The target is an RRM domain-containing protein from the leech *Helobdella robusta*; RRM domains are best known for binding RNA. The binder is a nanobody of 117 residues. Numbers run sequentially along each chain, so they do not follow a standard antibody numbering scheme.

Target sequence: EVDGRSIWVGNVDYGATLKGMNKHFEQCGLIKSTKILRDKYSGKPKGFAYIEFLDVVSIKLALKLNESLFCGRQIKVTAKRTNIHGLSTTDRKPRGRGIRSRG

Starting nanobody: EVQLVESGGGLVQTGGSLRLSCTASGSISSINAMGWYRQVPGTQYELVAGIFRADLIDYEDSVKGRFTISRDNAKNTLYLQMNSLKPEDTGMYYCAGFDLRTRSLSWGQGTQVTVSS

Co-folded model of the target and the binder:
């Protein structure tokens, strides 16, 4: 459930701050936590972050910020994968039903 | 945009209780999510408690069992009942609300909570 309410954000400028990250993503909903990941030995940012929202509906809005400009860079935004059940996707092949019912 | 005003903060002894209120200038019935954040001195804001999709609730781990979030849509008010307060709970408490339809985020100006040892 925590992972189901979280996004991964890549290509994050090394100068990014928690405040800046939160400001950028608050248009998607209330944020529960933000973590900018750093190398534990050097302390340097790894170039990515995780953001957990209060409500899972915020994920859809956050994914629309993929490739948006933040700190002078186009960031990558994807849903954080869950390790519970392996339910993140069981990619189902499309069935032909929609092809027949042309609207 | 809805305006939010917090009240109920103050000075209290360790083990004491406070009830925070957050009154909105307009209807909160359309607001998808509301919550309480706190800023402890020297730290970033953290979500203390949130309420969303009418009655789903999430608490930060350190306040579970001690704090209770609730809201009264008829009074356009969000509440935070804080029991068994600890000095670590000291901070500025902010109410926030997010309306999914308009993608509109509103913040209050905050109310100070100080817990003395």
């Amino acid at each position: 459930e925590v992972d189901g309410r979280s996004i991964w954000v890549g290509n994050v400028d090394y100068g990014a701050t928690l405040k800046g990250m939160n400001k950028h993503f608050e248009q998607c909903g209330l944020i529960k936590s933000t973590k900018i990941l750093r190398d534990k030995y050097s302390g340097k940012p790894k170039g990515f972050a995780y953001i957990e929202f209060l409500d899972v509906v915020s994920i859809k809005l956050a994914l629309k910020l993929n490739e948006s400009l933040f700190c002078g860079r186009q960031i990558k935004v994807t849903a954080k994968r869950t390790n519970i059940h392996g339910l993140s996707t069981t990619d189902r092949k499309p069935r032909g039903r929609g092809i027949r019912s042309r609207g | 945009e809805v305006q939010l005003v917090e009240s109920g903060g103050g000075l209290v002894q360790t083990g004491g209780s406070l009830r925070l209120s957050c009154t909105a200038s307009g209807s909160i019935s359309s607001i998808n999510a509301m919550g309480w954040y706190r800023q402890v001195p020297g730290t970033q804001y953290e979500l203390v408690a949130g309420i969303f999709r009418a009655d789903l609730i999430d608490y930060e781990d350190s306040v579970k069992g001690r704090f209770t979030i609730s809201r009264d849509n008829a009074k356009n008010t969000l509440y935070l009942q804080m029991n068994s307060l600890k000095p670590e709970d000291t901070g500025m408490y902010y109410c926030a609300g997010f309306d999914l339809r308009t993608r509109s985020l509103s913040w209050g100006q905050g109310t100070q909570v100080t817990v003395s040892s």

In the starting model, the nanobody sat over a mixed surface of the target: a greasy patch around L30, L54 and L61, ringed by charged residues such as R5, E26, K32 and D55. F98 in CDR3 lay at the centre, against target residues Q27, C28, G29, L30 and L61. Around it, L100 and R103 packed on L61, L105 on E26, and A33 in CDR1 on L30. In CDR2, F52 packed on L54 and D55, R53 formed a salt bridge with D55, and D58 did the same with R5 and K32. The framework helped too: Q44 packed on L18, L47 on K32 and L54, and the Y37 side chain hydrogen-bonded to the backbone of I31. Everything here, structures and binding outcomes alike, was computed from predicted interfaces; none of it has been measured.

The first mutant combined G35T in CDR1 with Y59F at the end of CDR2. G35 made only slight contact with the target's L30, and Y59 had no lasting contact. In terms of predicted binding, G35T with Y59F was a large step backward from the reference, which stayed as it was. The model gave no reliable placement for either new side chain, so the contacts cannot explain the loss. Threonine is bulkier than glycine, and crowding near L30 is one possible cause, but the two mutations were not separated.

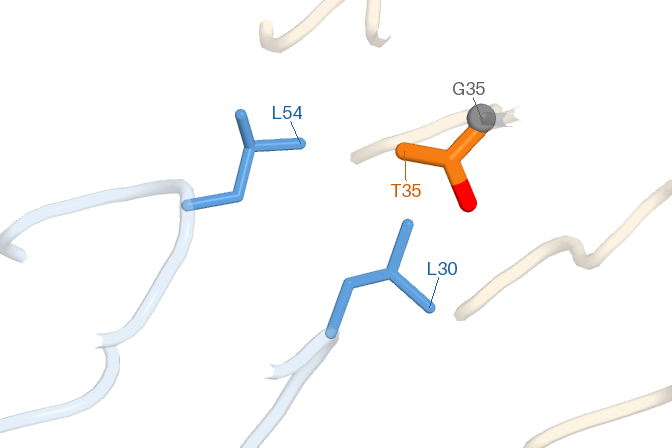
G35T laid onto the earlier design's pose, with the old side chain in gray, the new one in orange and target residues L30 and L54 in blue. Here and below, any dashes link polar atoms that lie close in one sampled model; some don't hold up in repeat predictions, and the text doesn't count them.

The next mutant changed CDR2 twice, with F52T and L56Y. F52 packed on the target's L54 and D55, while L56 touched nothing steadily. Carrying F52T and L56Y, the binder was predicted to be plainly stronger than the reference, and it became the new reference. T52 kept the contacts with L54 and D55, Y56 now packed on R5 and L54, and Y37 added packing on L30. Against that, A33 lost its packing on L30 and R53 lost both its packing and its salt bridge with D55. An aromatic ring can suit a leucine beside an arginine, but with gains and losses mixed, the contacts do not settle which mutation helped.

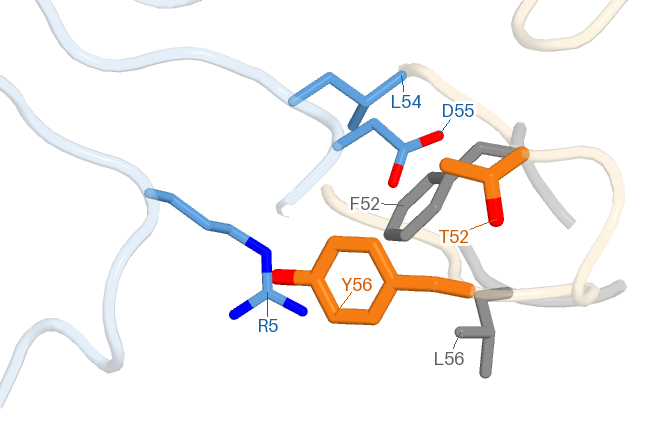
F52T and L56Y, shown with target residues R5, L54 and D55.

Y56F and S104R came next. Y56 was packing on the target's R5 and L54; S104, in CDR3, had no steady partner. With Y56F and S104R engineered in, the target was expected to find the binder an essentially unchanged partner, and the reference was kept. F56 held the same two contacts, R104 found none, and D58 regained a salt bridge with R5. The likely reading is that the tyrosine's hydroxyl matters little here, since the ring alone preserved the packing.

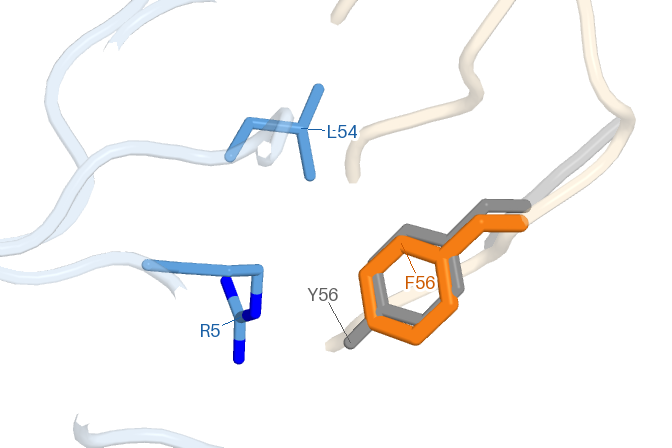
Y56F, shown with target residues R5 and L54.

Two CDR3 mutations followed, R103L and L105N. R103 grazed the target's Q27 and L61, and L105 packed on E26 and L30. In terms of predicted binding, this pair was neither a gain nor a loss relative to the reference, which did not change. L103 packed on L61, while N105 was left with only light contact to E26, G29 and L30. A33 and F98 picked up packing on L30, but Y37 lost its own there and L47 lost L54. A greasier residue at 103 and a polar one at 105 may have offset each other, though the pair cannot show it.

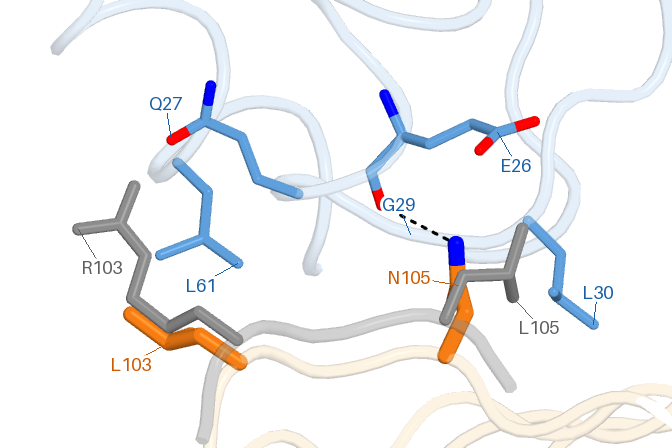
L105N and R103L, shown with target residues E26, Q27, G29, L30 and L61.

The next mutant paired N32Q in CDR1 with L105I in CDR3. N32 only brushed the target's D55, and L105 packed on E26 and L30. Carrying N32Q and L105I, the binder was predicted to be plainly stronger than the reference, and it took over as the reference. Q32 formed a hydrogen bond with D55 and packed on V57. I105 held the same neighbours as the leucine had, while A33 and F98 gained packing on L30 and Y37 lost it. The longer polar side chain at 32 plausibly contributed by reaching D55, but neither mutation was tried alone.

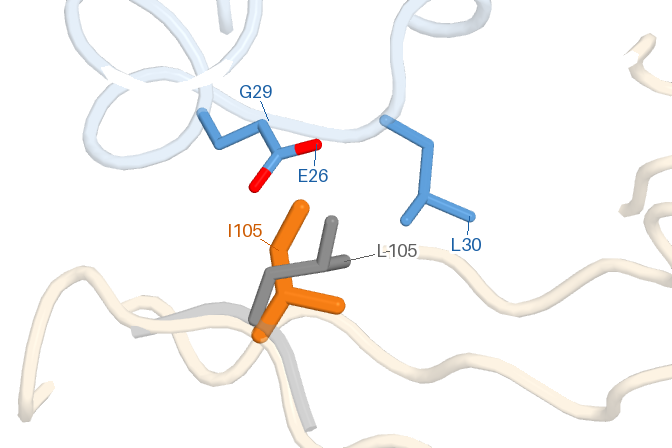
L105I, shown with target residues E26, G29 and L30.

F98M and R103V were then introduced in CDR3. F98 packed on the target's Q27, C28, G29, L30 and L61, while R103 sat near K64, positive beside positive. With F98M and R103V in place, the target was expected to find the binder a much looser partner, and the reference stood. V103 packed on L61 and relieved the clash of charge, Y56 hydrogen-bonded to R5, and I105 added G29. But M98 kept only C28 and G29, and A33 came away from L30. The loss of the broad aromatic ring at 98 is the likeliest cause, though not an isolated one.

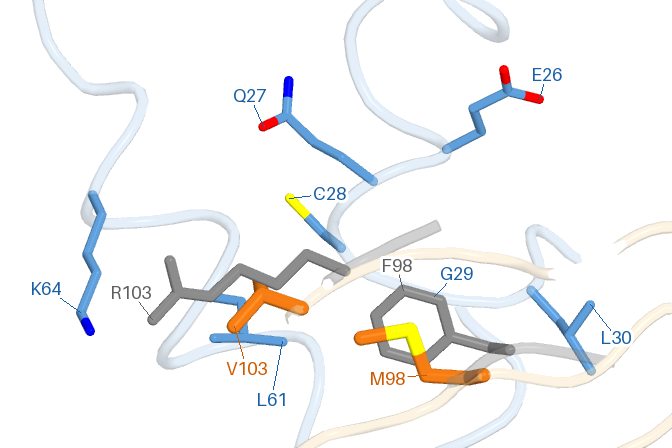
F98M and R103V, shown with target residues E26, Q27, C28, G29, L30, L61 and K64.

Position 98 changed again in the next mutant, as F98R, together with G50Y in CDR2. F98 was still packing on its five target residues, and G50 lay lightly against L54. In terms of predicted binding, G50Y with F98R was a large step backward, so the reference was retained. Neither new side chain could be placed reliably. A positive charge fits poorly into a mostly greasy pocket, and tyrosine is far larger than glycine; either could be to blame.

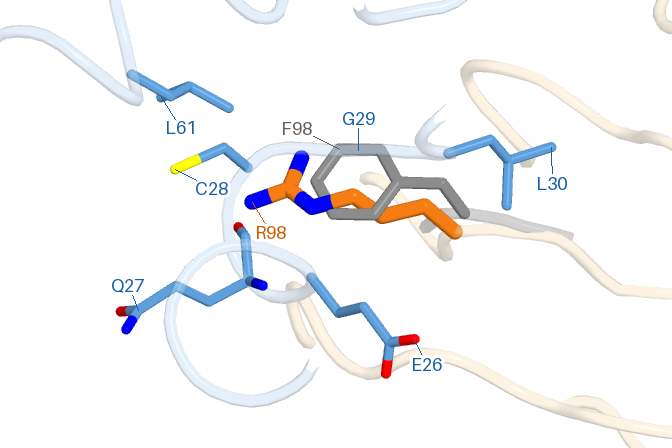
F98R laid onto the earlier design's pose, with target residues E26, Q27, C28, G29, L30 and L61.

G50L and Y56R both fell in CDR2. G50 had its slight contact with the target's L54, and Y56 its packing on R5 and L54. Carrying G50L and Y56R, the binder was predicted to be far weaker than the reference, which was not replaced. The model offered no trustworthy interface to compare. Arginine at 56 would bring a positive charge toward the target's R5, an unfavourable pairing, but the added bulk at 50 may matter as much.

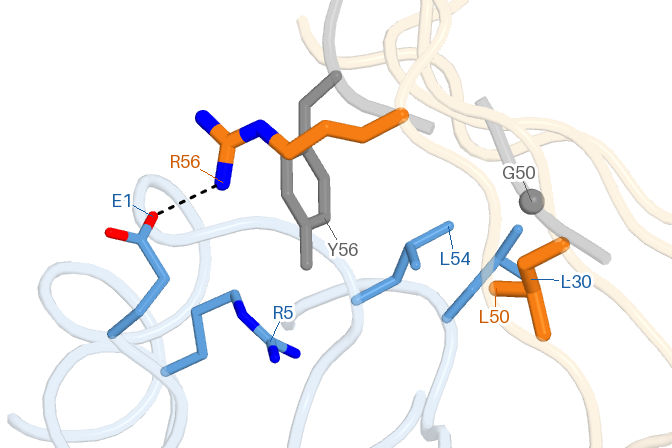
Y56R and G50L, shown with target residues E1, R5, L30 and L54.

G50L appeared again, this time with F98Y. The old residues were the same glycine near the target's L54 and the same phenylalanine packed among Q27, C28, G29, L30 and L61. With G50L and F98Y engineered in, the target was expected to find the binder a much looser partner, and the reference held. Once more no dependable contacts emerged. Tyrosine keeps the ring but adds a polar hydroxyl, which may be unwelcome in that pocket; G50L could equally account for the result.

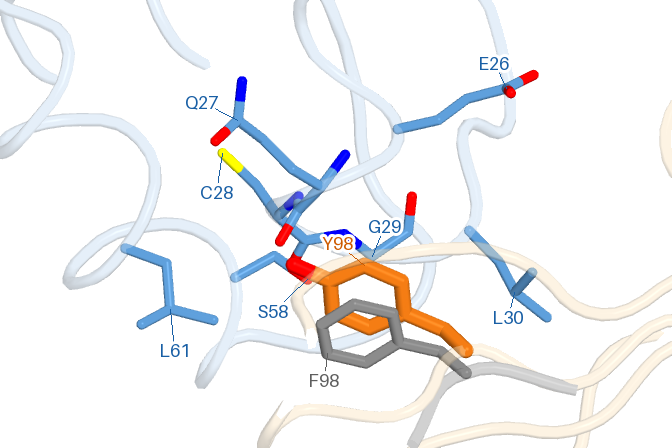
F98Y laid onto the earlier design's pose, with target residues E26, Q27, C28, G29, L30, S58 and L61.

Y56S and I105V both trimmed side chains. Y56 packed on the target's R5 and L54, and I105 on E26 and L30. In terms of predicted binding, the pair was neither a gain nor a loss relative to the reference, which was kept. S56 lost its steady contacts and L47 let go of L54, while D58 gained a salt bridge with R5. V105 kept both of the isoleucine's neighbours, as expected of a similar greasy side chain. The aromatic ring at 56 therefore looks helpful to packing but not clearly essential.

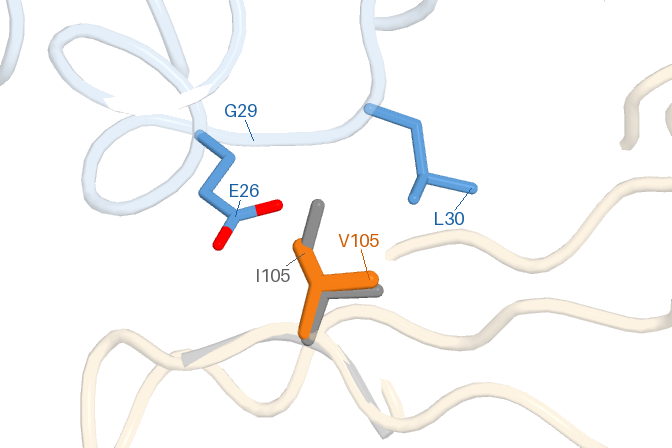
I105V, shown with target residues E26, G29 and L30.

Y56W and D58E were next in CDR2. Y56 had its packing on the target's R5 and L54; D58 formed a salt bridge with K32 but also lay near E52, negative beside negative. Carrying Y56W and D58E, the binder was predicted to be no different from the reference, which remained in place. W56 made only light contact with R5 and L54, and L47 lost L54. E58 packed on those same two target residues and formed salt bridges with both R5 and K32. Keeping the negative charge at 58 probably preserved its pairing with the target's basic residues.

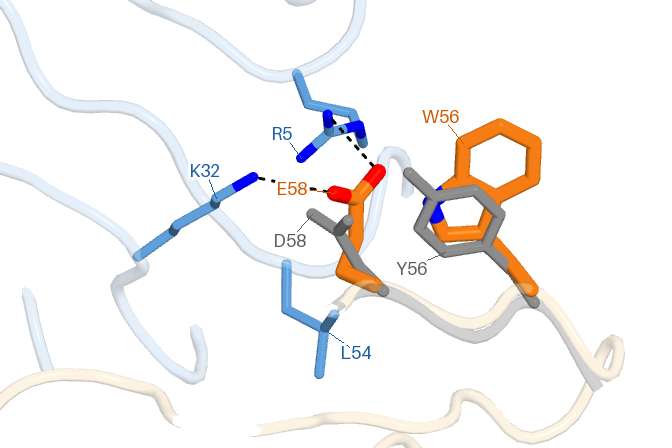
D58E and Y56W, shown with target residues R5, K32 and L54.

L100I and I105T returned to CDR3. L100 packed on the target's L61, and I105 on E26 and L30. With L100I and I105T, the target was expected to find the binder an unchanged partner, and the reference stayed. I100 lightly touched V57 and L61. T105 lost L30 but kept E26, with its side chain hydrogen-bonding to the backbone there; L47 lost L54. That hydrogen bond may have made up for the lost greasy contact.

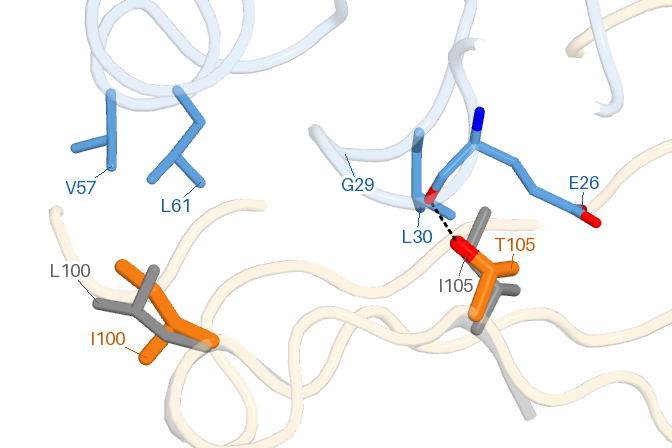
I105T and L100I, shown with target residues E26, G29, L30, V57 and L61.

M34V in CDR1 was combined with Y56F. M34 lay lightly against the target's L30 and L54, and Y56 packed on R5 and L54. In terms of predicted binding, this mutant matched the reference, which was carried on. V34 and F56 kept the contacts of the residues they replaced, Y37 gained packing on L30, and D58 gained a salt bridge with R5. Both mutations swapped like for like in greasy character, which fits the small effect.

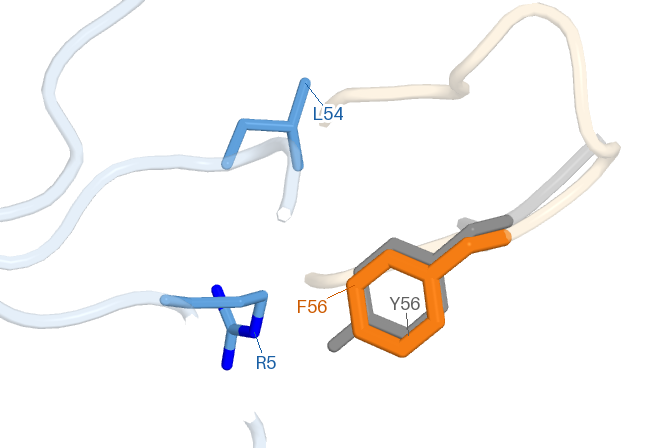
Y56F, shown with target residues R5 and L54.

G50R and D58H followed in CDR2. G50 barely met the target's L54, and D58 held its salt bridge with K32 while lying near E52. Carrying G50R and D58H, the binder was predicted to be far weaker than the reference, which was left alone. The nanobody settled in a different pose. R50 packed on D55 and V57 and formed a salt bridge with D55, but H58 had no steady contact. Losing the negative charge that faced K32 is a plausible part of the problem, as is the large side chain at 50.

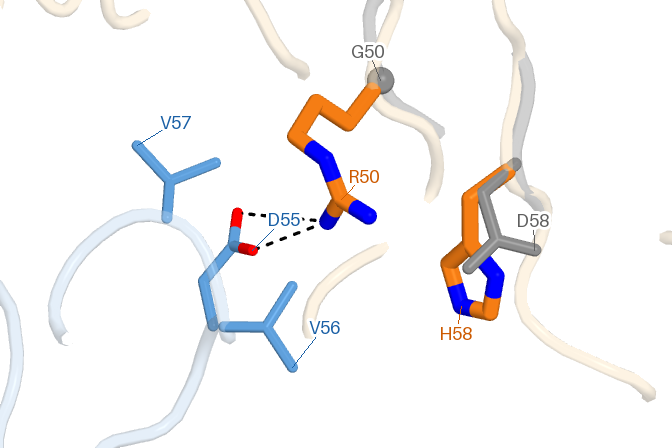
G50R and D58H, with the old binder laid onto the new pose and target residues D55, V56 and V57 drawn.

Y56W came back, now with L100Y. Y56 packed on the target's R5 and L54, and L100 on L61. With Y56W and L100Y, the target was expected to find the binder a plainly looser partner, so the reference did not move. W56 packed on R5 but lost L54. Y100 packed on V57 and L61, and R103 gained L61, yet A33 lost L30 and L47 lost L54. The larger rings may have disturbed the packing nearby, but the two mutations cannot be told apart.

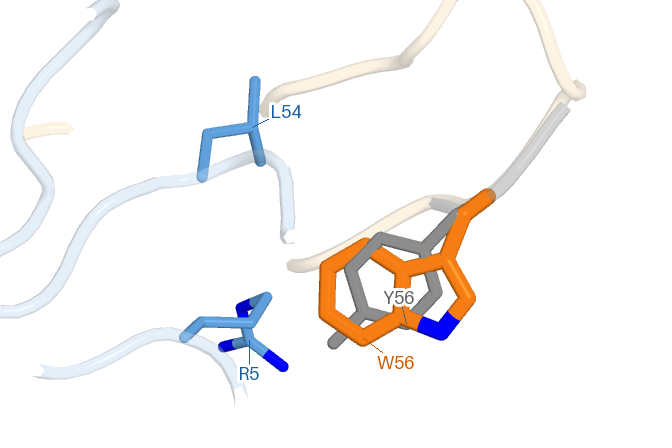
Y56W, with the old binder laid onto the new pose and target residues R5 and L54 drawn.

The last mutant joined A33F in CDR1 to F98M in CDR3. A33 packed on the target's L30, next to F98 with its five neighbours. In terms of predicted binding, A33F with F98M was a large step backward, and the reference survived. No reliable contacts could be read. Swapping the ring at 98 for a flexible chain is again a likely contributor, and crowding from the much larger residue at 33 is another.

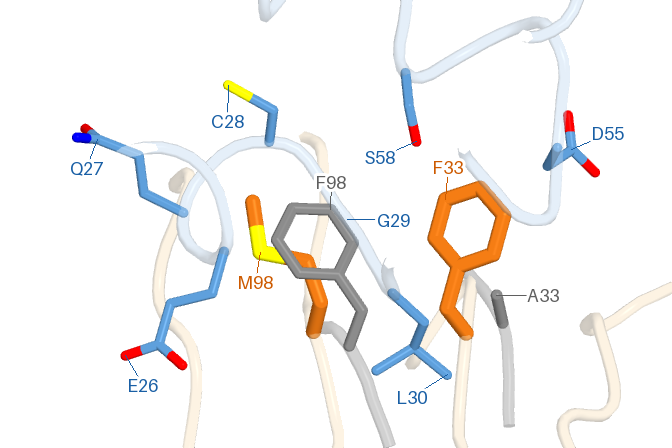
F98M and A33F, shown with target residues E26, Q27, C28, G29, L30, D55 and S58.

The best design overall is therefore the one carrying F52T, L56Y, N32Q and L105I, predicted to be a far stronger binder than the starting nanobody.

Final nanobody: EVQLVESGGGLVQTGGSLRLSCTASGSISSIQAMGWYRQVPGTQYELVAGITRADYIDYEDSVKGRFTISRDNAKNTLYLQMNSLKPEDTGMYYCAGFDLRTRSISWGQGTQVTVSS

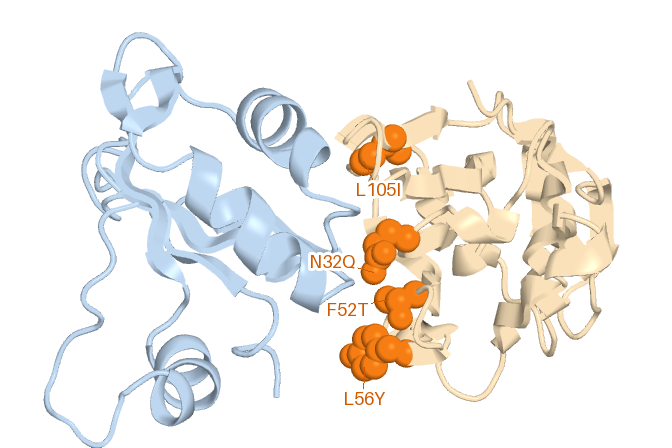
The whole final complex, with the target in pale blue, the binder in pale orange and the side chains that differ from the start as orange spheres.

The predictions favor a binder that fills the greasy patch of this target and answers the charges around it. F98 is the centrepiece: methionine, arginine and tyrosine there all came with large predicted losses, though always beside another mutation, so the safest choice is to keep the phenylalanine. Position 105 wants a modest side chain against E26 and L30; isoleucine was in the best design, and valine, threonine and asparagine each appeared in mutants that held level. At 100, leucine on L61 is a sound choice, isoleucine looks tolerable, and tyrosine is doubtful.

In CDR2, keep an acid at 58 to face K32 and, at times, R5. Position 56 is forgiving: tyrosine or phenylalanine packs well on R5 and L54, and serine came at no predicted cost, but arginine is best avoided. T52 can serve against L54 and D55, and Q32 offers a polar partner for D55. Leave G50 small, since tyrosine, leucine and arginine all accompanied large losses, and treat added bulk at G35 or A33 with caution. None of these last effects was isolated, so single mutations at 50, 98 and 33 would be the most informative next tests.